The target is a DUF1844 domain-containing protein from the bacterial candidate phyla, possibly a single domain of it: MGEPEQERTDESSAGPFSALVLMLGTTALVHLGAAPDPGSGETKVNLGQAKQVIDLLEVLQVKTAGNLTAAESRMLDDLLFDLRMRYLEAGKRA

The starting binder is an antibody Fv: VH: EVQLVQSGAEVKKPGESLKISCKGSGYSFTRVYIGWVRQMPGKGLEWMGDINFDNLRAYYSEKFKVQVTISADKSISTAYLQWSSLKASDTAMYYCARNGGGRASLLAYWGQGTLVTVSS VL: DIVMTQTPLSLSVTPGQPASISCRSSQSLDLLIFGTYLHWYLQKPGQSPQLLIYEASNRFEGVPDRFSGSGSGTDFTLKISRVEAEDVGVYYCMQGLKSPLTFGQGTKVEIK

The site is mostly helical. One stretch of the target presents the polar residues S73, R74, D77 and D78 beside the aromatic F81, while L22, G25, T26, L29 and L79 form a largely nonpolar patch. Target residues carry no prefix, and the antibody's heavy and light chains are marked H: and L:, with each chain numbered sequentially. Every structure, gain, loss and unchanged result here is a computational estimate, not a measurement. Each mutant is made from and compared with the baseline, the best design so far.

## Mutant 1

Q: H:Y59 in CDR-H2 lies against S73, R74 and D77, hydrogen bonding to S73 and D77. What does H:Y59G do?

A: It is predicted to be severely damaging, and the baseline stays. The mutant cannot be placed reliably on the target, probably because glycine supplies neither the ring's surface nor its hydroxyl.

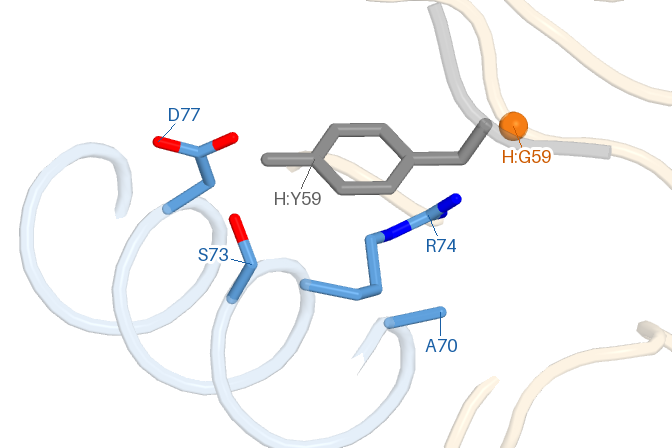
H:Y59G near S73, R74 and D77, with the old side chain gray, the new one orange and target residues blue. Each close-up shows one of several predicted models, with close polar atoms joined by dashes; the description keeps to bonds found in a majority of the models.

## Mutant 2

Q: H:Y59D+H:S105N replaces the same tyrosine and a CDR-H3 serine that hydrogen bonds to R74. How does the pair fare?

A: This mutant is predicted to bind far worse and is dropped. No dependable binding geometry emerges. Aspartate lacks the ring and may repel D77, but its effect cannot be separated from that of H:S105N.

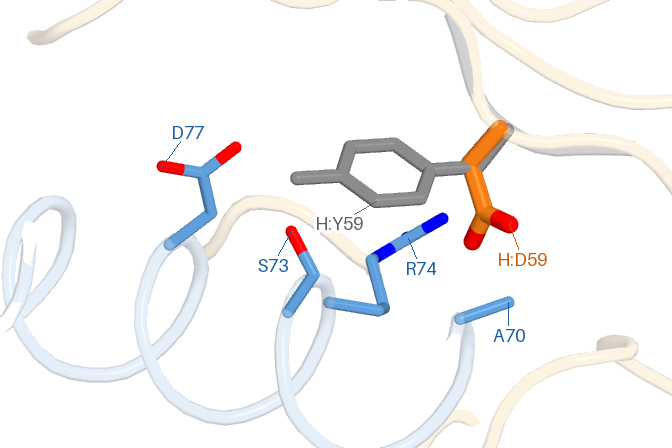
H:Y59D laid onto the baseline's pose, near S73, R74 and D77.

## Mutant 3

Q: L:F34 in CDR-L1 rests against G25, L29 and L79. What follows from L:F34V?

A: The mutation is predicted to be deleterious, so phenylalanine stays. Valine only grazes L29, D82 and R86, and L:L32 loses contact with L22. Although hydrophobic, valine seems too short to span this patch.

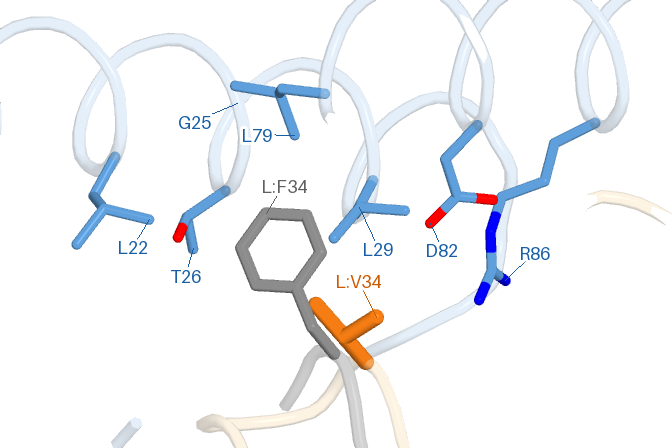
L:F34V with G25, L29, L79, D82 and R86.

## Mutant 4

Q: Its neighbor L:I33 touches T26, L29 and A35. What is the effect of L:I33F?

A: It is predicted to be advantageous and enters the baseline. The ring keeps T26 and A35 and trades L29 for P36. L:F34 adds contacts with D82 and L83, while L:L32 leaves L22. The gain may reflect a better seating of the whole loop.

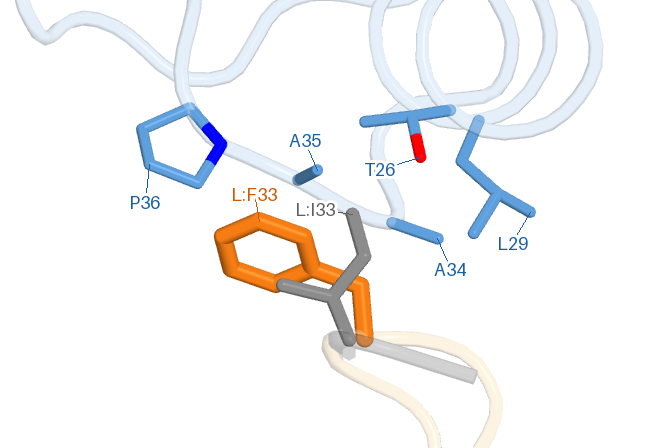
L:I33F with T26, L29, A35 and P36.

## Mutant 5

Q: H:R57 in CDR-H2 only brushes S73 and D77, and L:S99 in CDR-L3 hardly reaches R74. What happens with H:R57N+L:S99I?

A: The mutant is predicted to bind better, and both mutations are carried forward. H:N57 hydrogen bonds to D77, L:I99 fits against A70, A71 and R74, and H:Y33 gains contact with R74. The hydrogen bond, the added nonpolar surface or both could be responsible, since neither mutation is tested alone.

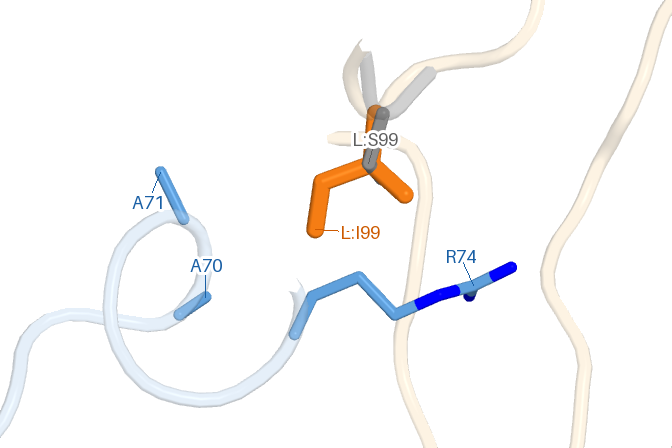
L:S99I with A70, A71 and R74.

## Mutant 6

Q: L:F34 now contacts G25, L29, L79, D82 and L83, and its backbone hydrogen bonds to R86. How does L:F34R compare?

A: Arginine is predicted to be neutral, leaving the baseline unchanged. It still meets L29 and L79 and forms a salt bridge with D82, while L:L31 loses L22. Its long chain and the charge pair plausibly compensate for the missing ring.

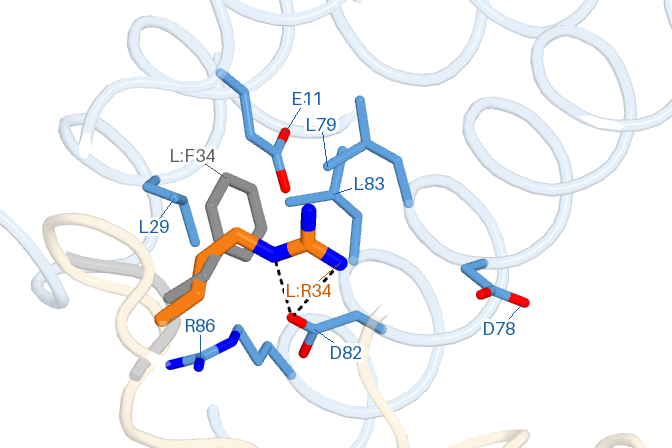
L:F34R with L29, L79, D82 and L83.

## Mutant 7

Q: H:Y59N+H:N99I changes the tyrosine over S73, R74 and D77, along with a CDR-H3 asparagine that touches F81. What is the result?

A: The pair is predicted to be highly deleterious and is not kept. The modelled complex is too uncertain to assign contacts. Losing the tyrosine is a likely contributor, though the branched isoleucine may also fit poorly.

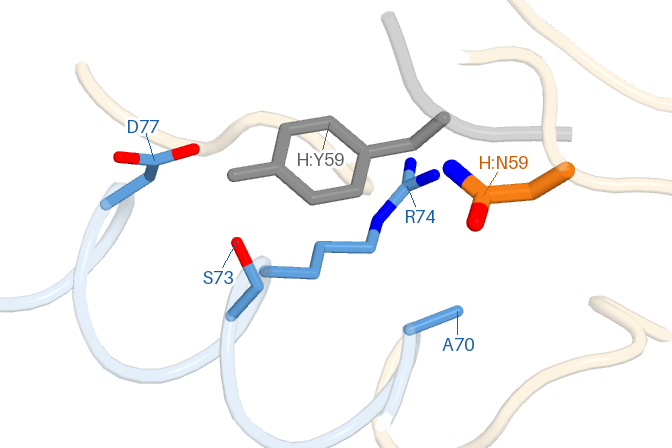
H:Y59N from the double mutant, with S73, R74 and D77.

## Mutant 8

Q: What does L:F34T do in place of the ring that spans G25, L29, L79, D82 and L83?

A: Worse binding is predicted, and the baseline holds. Threonine retains only L29, and L:L31 loses L22. Taken with valine and arginine, this suggests that reach matters more here than hydrophobicity alone.

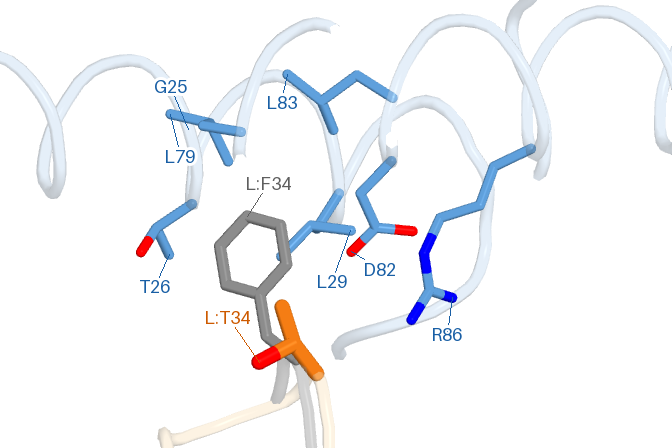
L:F34T with G25, L29, L79 and L83.

## Mutant 9

Q: How does H:Y59N fare on its own, replacing the tyrosine that engages S73, R74 and D77?

A: It is predicted to be damaging, so tyrosine remains. Asparagine makes only glancing contact with R74, and H:N55 loses its hydrogen bond to D77, although L:F34 picks up L22. A short polar group apparently cannot replace the ring and hydroxyl. The loss is milder than in mutant 7, implying that H:N99I adds harm there.

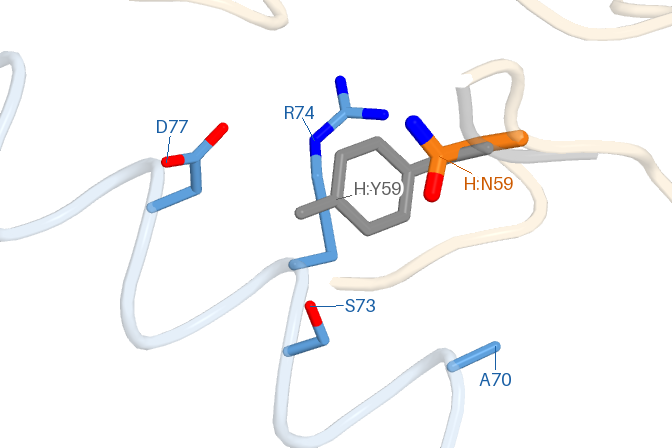
H:Y59N alone, with S73, R74 and D77.

## Mutant 10

Q: H:R31 in CDR-H1 contacts F81, R84 and M85, with its positive charge close to that of R84. What comes of H:R31Y?

A: Tyrosine is predicted to be tolerated, without gain, and is not adopted. It lies along F81, R84 and L88. Removing the like charge might be expected to help, so that repulsion is perhaps weak.

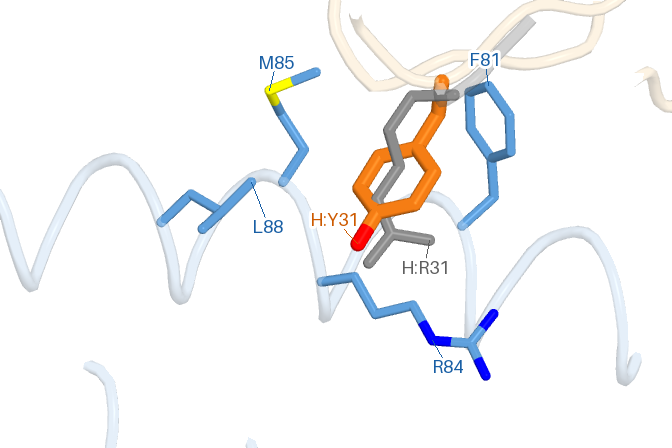
H:R31Y with F81, R84, M85 and L88.

## Mutant 11

Q: L:F33 sits against T26, A35 and P36. What about L:F33L?

A: Predicted binding is about the same, and phenylalanine stays. Leucine touches L29 and A35, while L:L32 takes up T26. An aromatic ring thus appears unnecessary. Both residues lack the original isoleucine's branch next to the backbone, which may suit this loop.

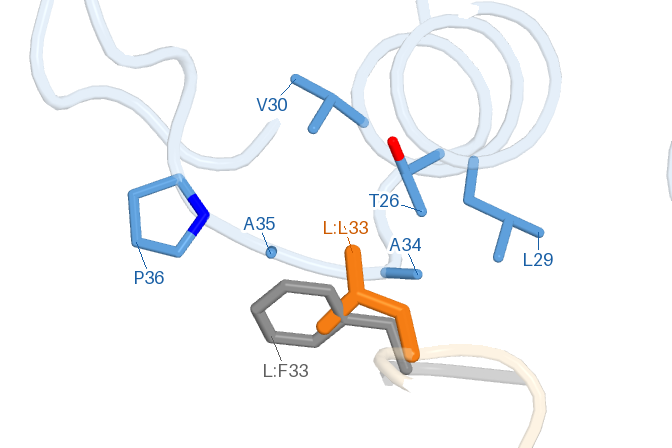
L:F33L with T26, L29, A35 and P36.

## Mutant 12

Q: H:V32 in CDR-H1 has only marginal contact with F81. How does H:V32A turn out?

A: The mutation is predicted to be beneficial and joins the baseline. Alanine's contact with F81 is also marginal, and H:R31 eases away from that ring. The contacts do not explain the gain, though a smaller side chain might let the loop settle more comfortably.

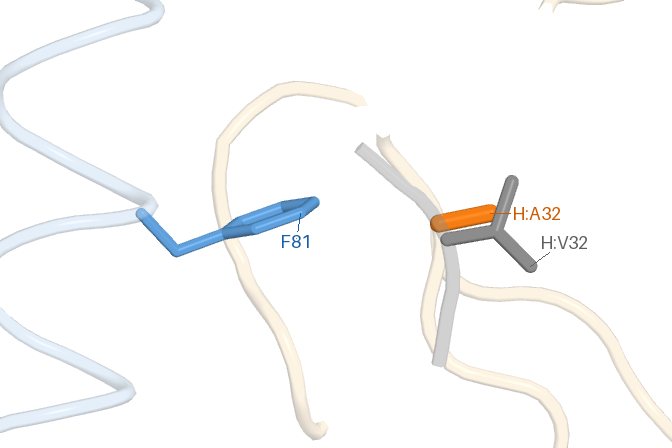
H:V32A beside F81.

## Mutant 13

Q: With H:A32 at the fringe of F81, what does H:A32G change?

A: The change is predicted to be neutral, so alanine is retained. Glycine likewise just skims F81, suggesting that the methyl group contributes little to the interface.

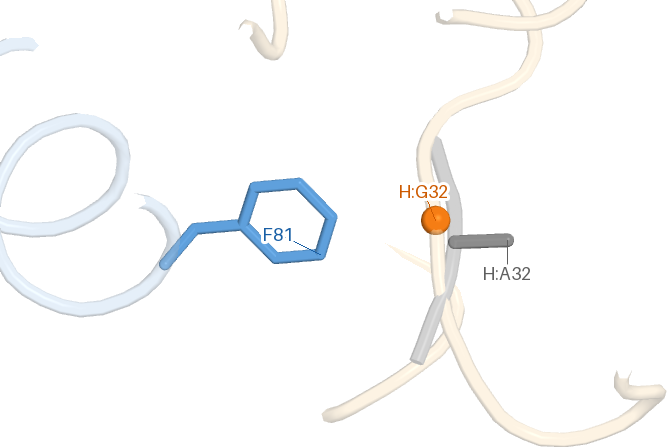
H:A32G beside F81.

## Mutant 14

Q: H:N55 in CDR-H2 hydrogen bonds to D77. What is predicted for H:N55R?

A: It is predicted to be tolerated but no better, and the baseline stands. Arginine forms a salt bridge with D77 and reaches Q61, touching it and hydrogen bonding to it. The cost of ordering and desolvating a long charged side chain may cancel those additions.

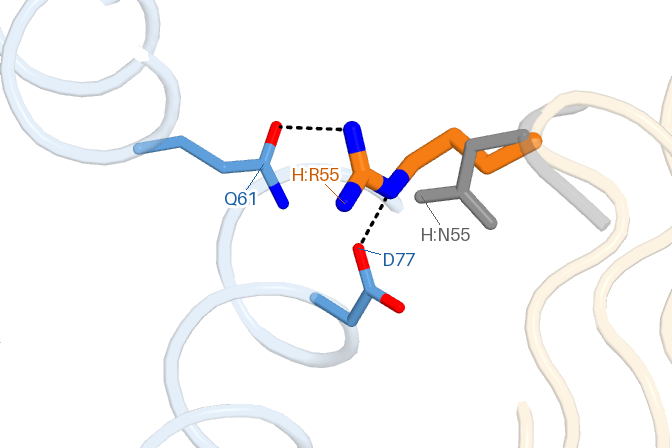
H:N55R with Q61 and D77.

## Mutant 15

Q: H:N99 in CDR-H3 lies against F81. How does H:N99Y perform?

A: Far worse binding is predicted, and asparagine stays. Tyrosine loses F81 and scarcely reaches R74, although H:A104 gains contact with D78. Together with the apparent cost of isoleucine, this points to a position with little room for bulkier side chains.

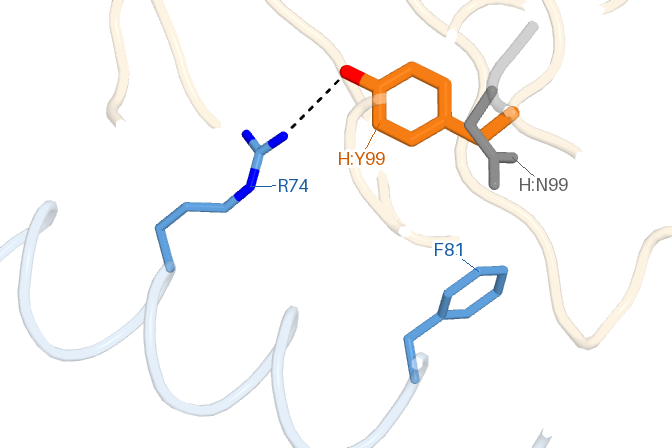
H:N99Y with R74 and F81.

## Mutant 16

Q: H:N55 hydrogen bonds to D77, while H:R103 in CDR-H3 forms a salt bridge with D82 near the like-charged R86. What does H:N55R+H:R103S do?

A: The combination is predicted to be neutral and is not carried forward. H:R55 pairs with D77 and touches Q61, whereas H:S103 merely brushes F81. Since H:N55R alone is also neutral, H:R103 seems dispensable, perhaps because repulsion from R86 offsets its attraction to D82.

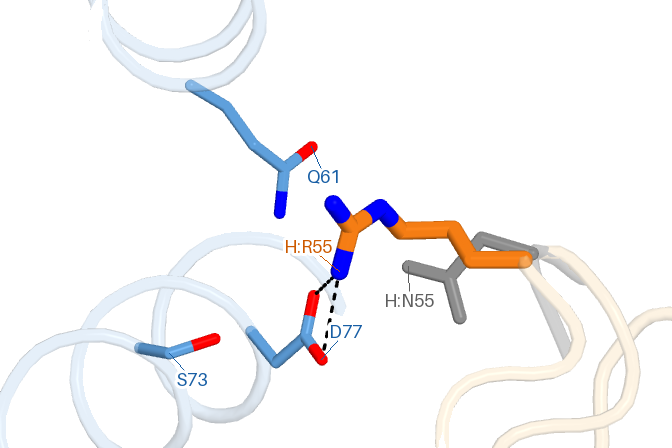
H:N55R from the double mutant, with Q61, S73 and D77.

## Mutant 17

Q: L:G96 in CDR-L3 makes no consistent contact with the target. What happens with L:G96S?

A: This mutant is predicted to bind worse, so glycine remains. Serine makes no consistent contact either, and H:A104 gains contacts with D78 and F81, which does not account for the loss. An indirect effect on loop shape is possible.

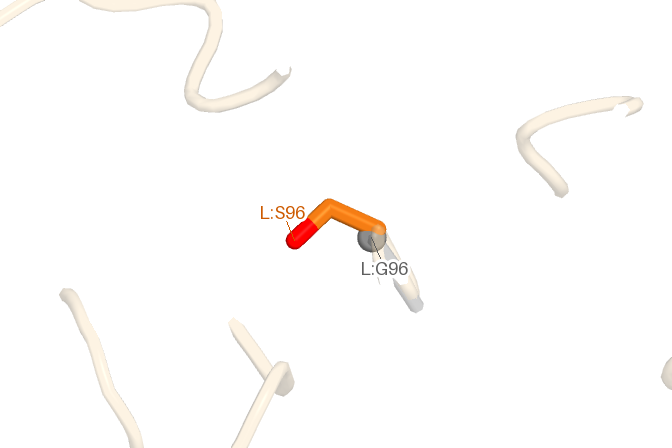
L:G96S, with no target residue close enough to be drawn.

## Mutant 18

Q: H:R31 now only grazes F81, R84 and L88, while H:Y33 contacts R74 and F81 and hydrogen bonds to D78. How does H:R31W+H:Y33I compare?

A: The pair is predicted to be tolerated, with no improvement, and the baseline is unchanged. H:W31 lightly touches F81, H:I33 keeps F81 but gives up R74 and D78, and L:F34 gains L22. Either the bond to D78 matters little or other changes compensate for it.

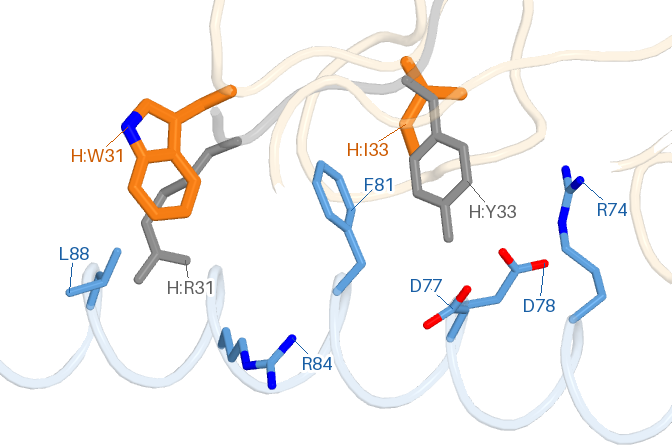
H:R31W+H:Y33I with R74, D78, F81, R84 and L88.

## The best design and what the target favors

The best design of the series carries H:V32A+H:R57N+L:I33F+L:S99I: VH: EVQLVQSGAEVKKPGESLKISCKGSGYSFTRAYIGWVRQMPGKGLEWMGDINFDNLNAYYSEKFKVQVTISADKSISTAYLQWSSLKASDTAMYYCARNGGGRASLLAYWGQGTLVTVSS VL: DIVMTQTPLSLSVTPGQPASISCRSSQSLDLLFFGTYLHWYLQKPGQSPQLLIYEASNRFEGVPDRFSGSGSGTDFTLKISRVEAEDVGVYYCMQGLKIPLTFGQGTKVEIK

It is predicted to bind far better than the start, and its interface is modelled with confidence.

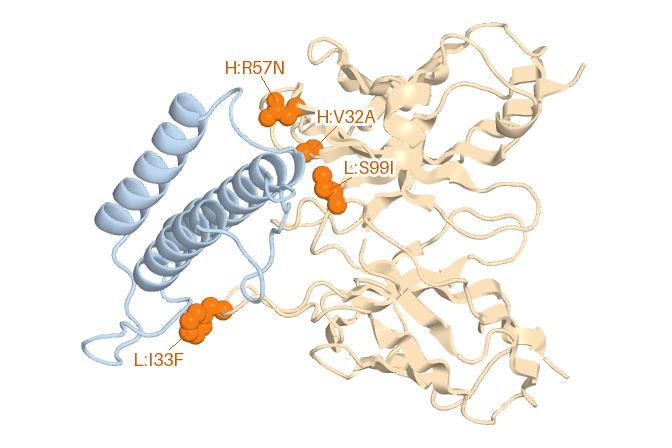
The whole final complex, with the target pale blue, the binder pale orange and side chains that differ from the start as orange spheres.

Along the target's polar helix, the predictions favor tyrosine at H:59, covering S73, R74 and D77, since every replacement tried fares worse. Around it, H:N55 and H:N57 hydrogen bond to D77, H:D50 and H:S105 engage R74, H:D54 pairs with R84, and L:I99 lays nonpolar surface against A70 and R74. H:N57 and L:I99 are supported only as a pair. F81 is met by the compact H:N99 and by H:Y33, where isoleucine is tolerated alongside H:R31W.

On the nonpolar patch, the predictions favor phenylalanine or leucine at L:33 and a side chain at L:34 long enough to reach both L29 and L79, such as phenylalanine or arginine. They also favor small residues at two positions with little direct contact: alanine or glycine at H:32, and glycine at L:96.

The changes they disfavor are shortening H:Y59, putting short branched residues at L:34, and adding bulk at H:99 or L:96. New salt bridges to D77 or D82 bring no predicted gain in binding over the contacts they replace.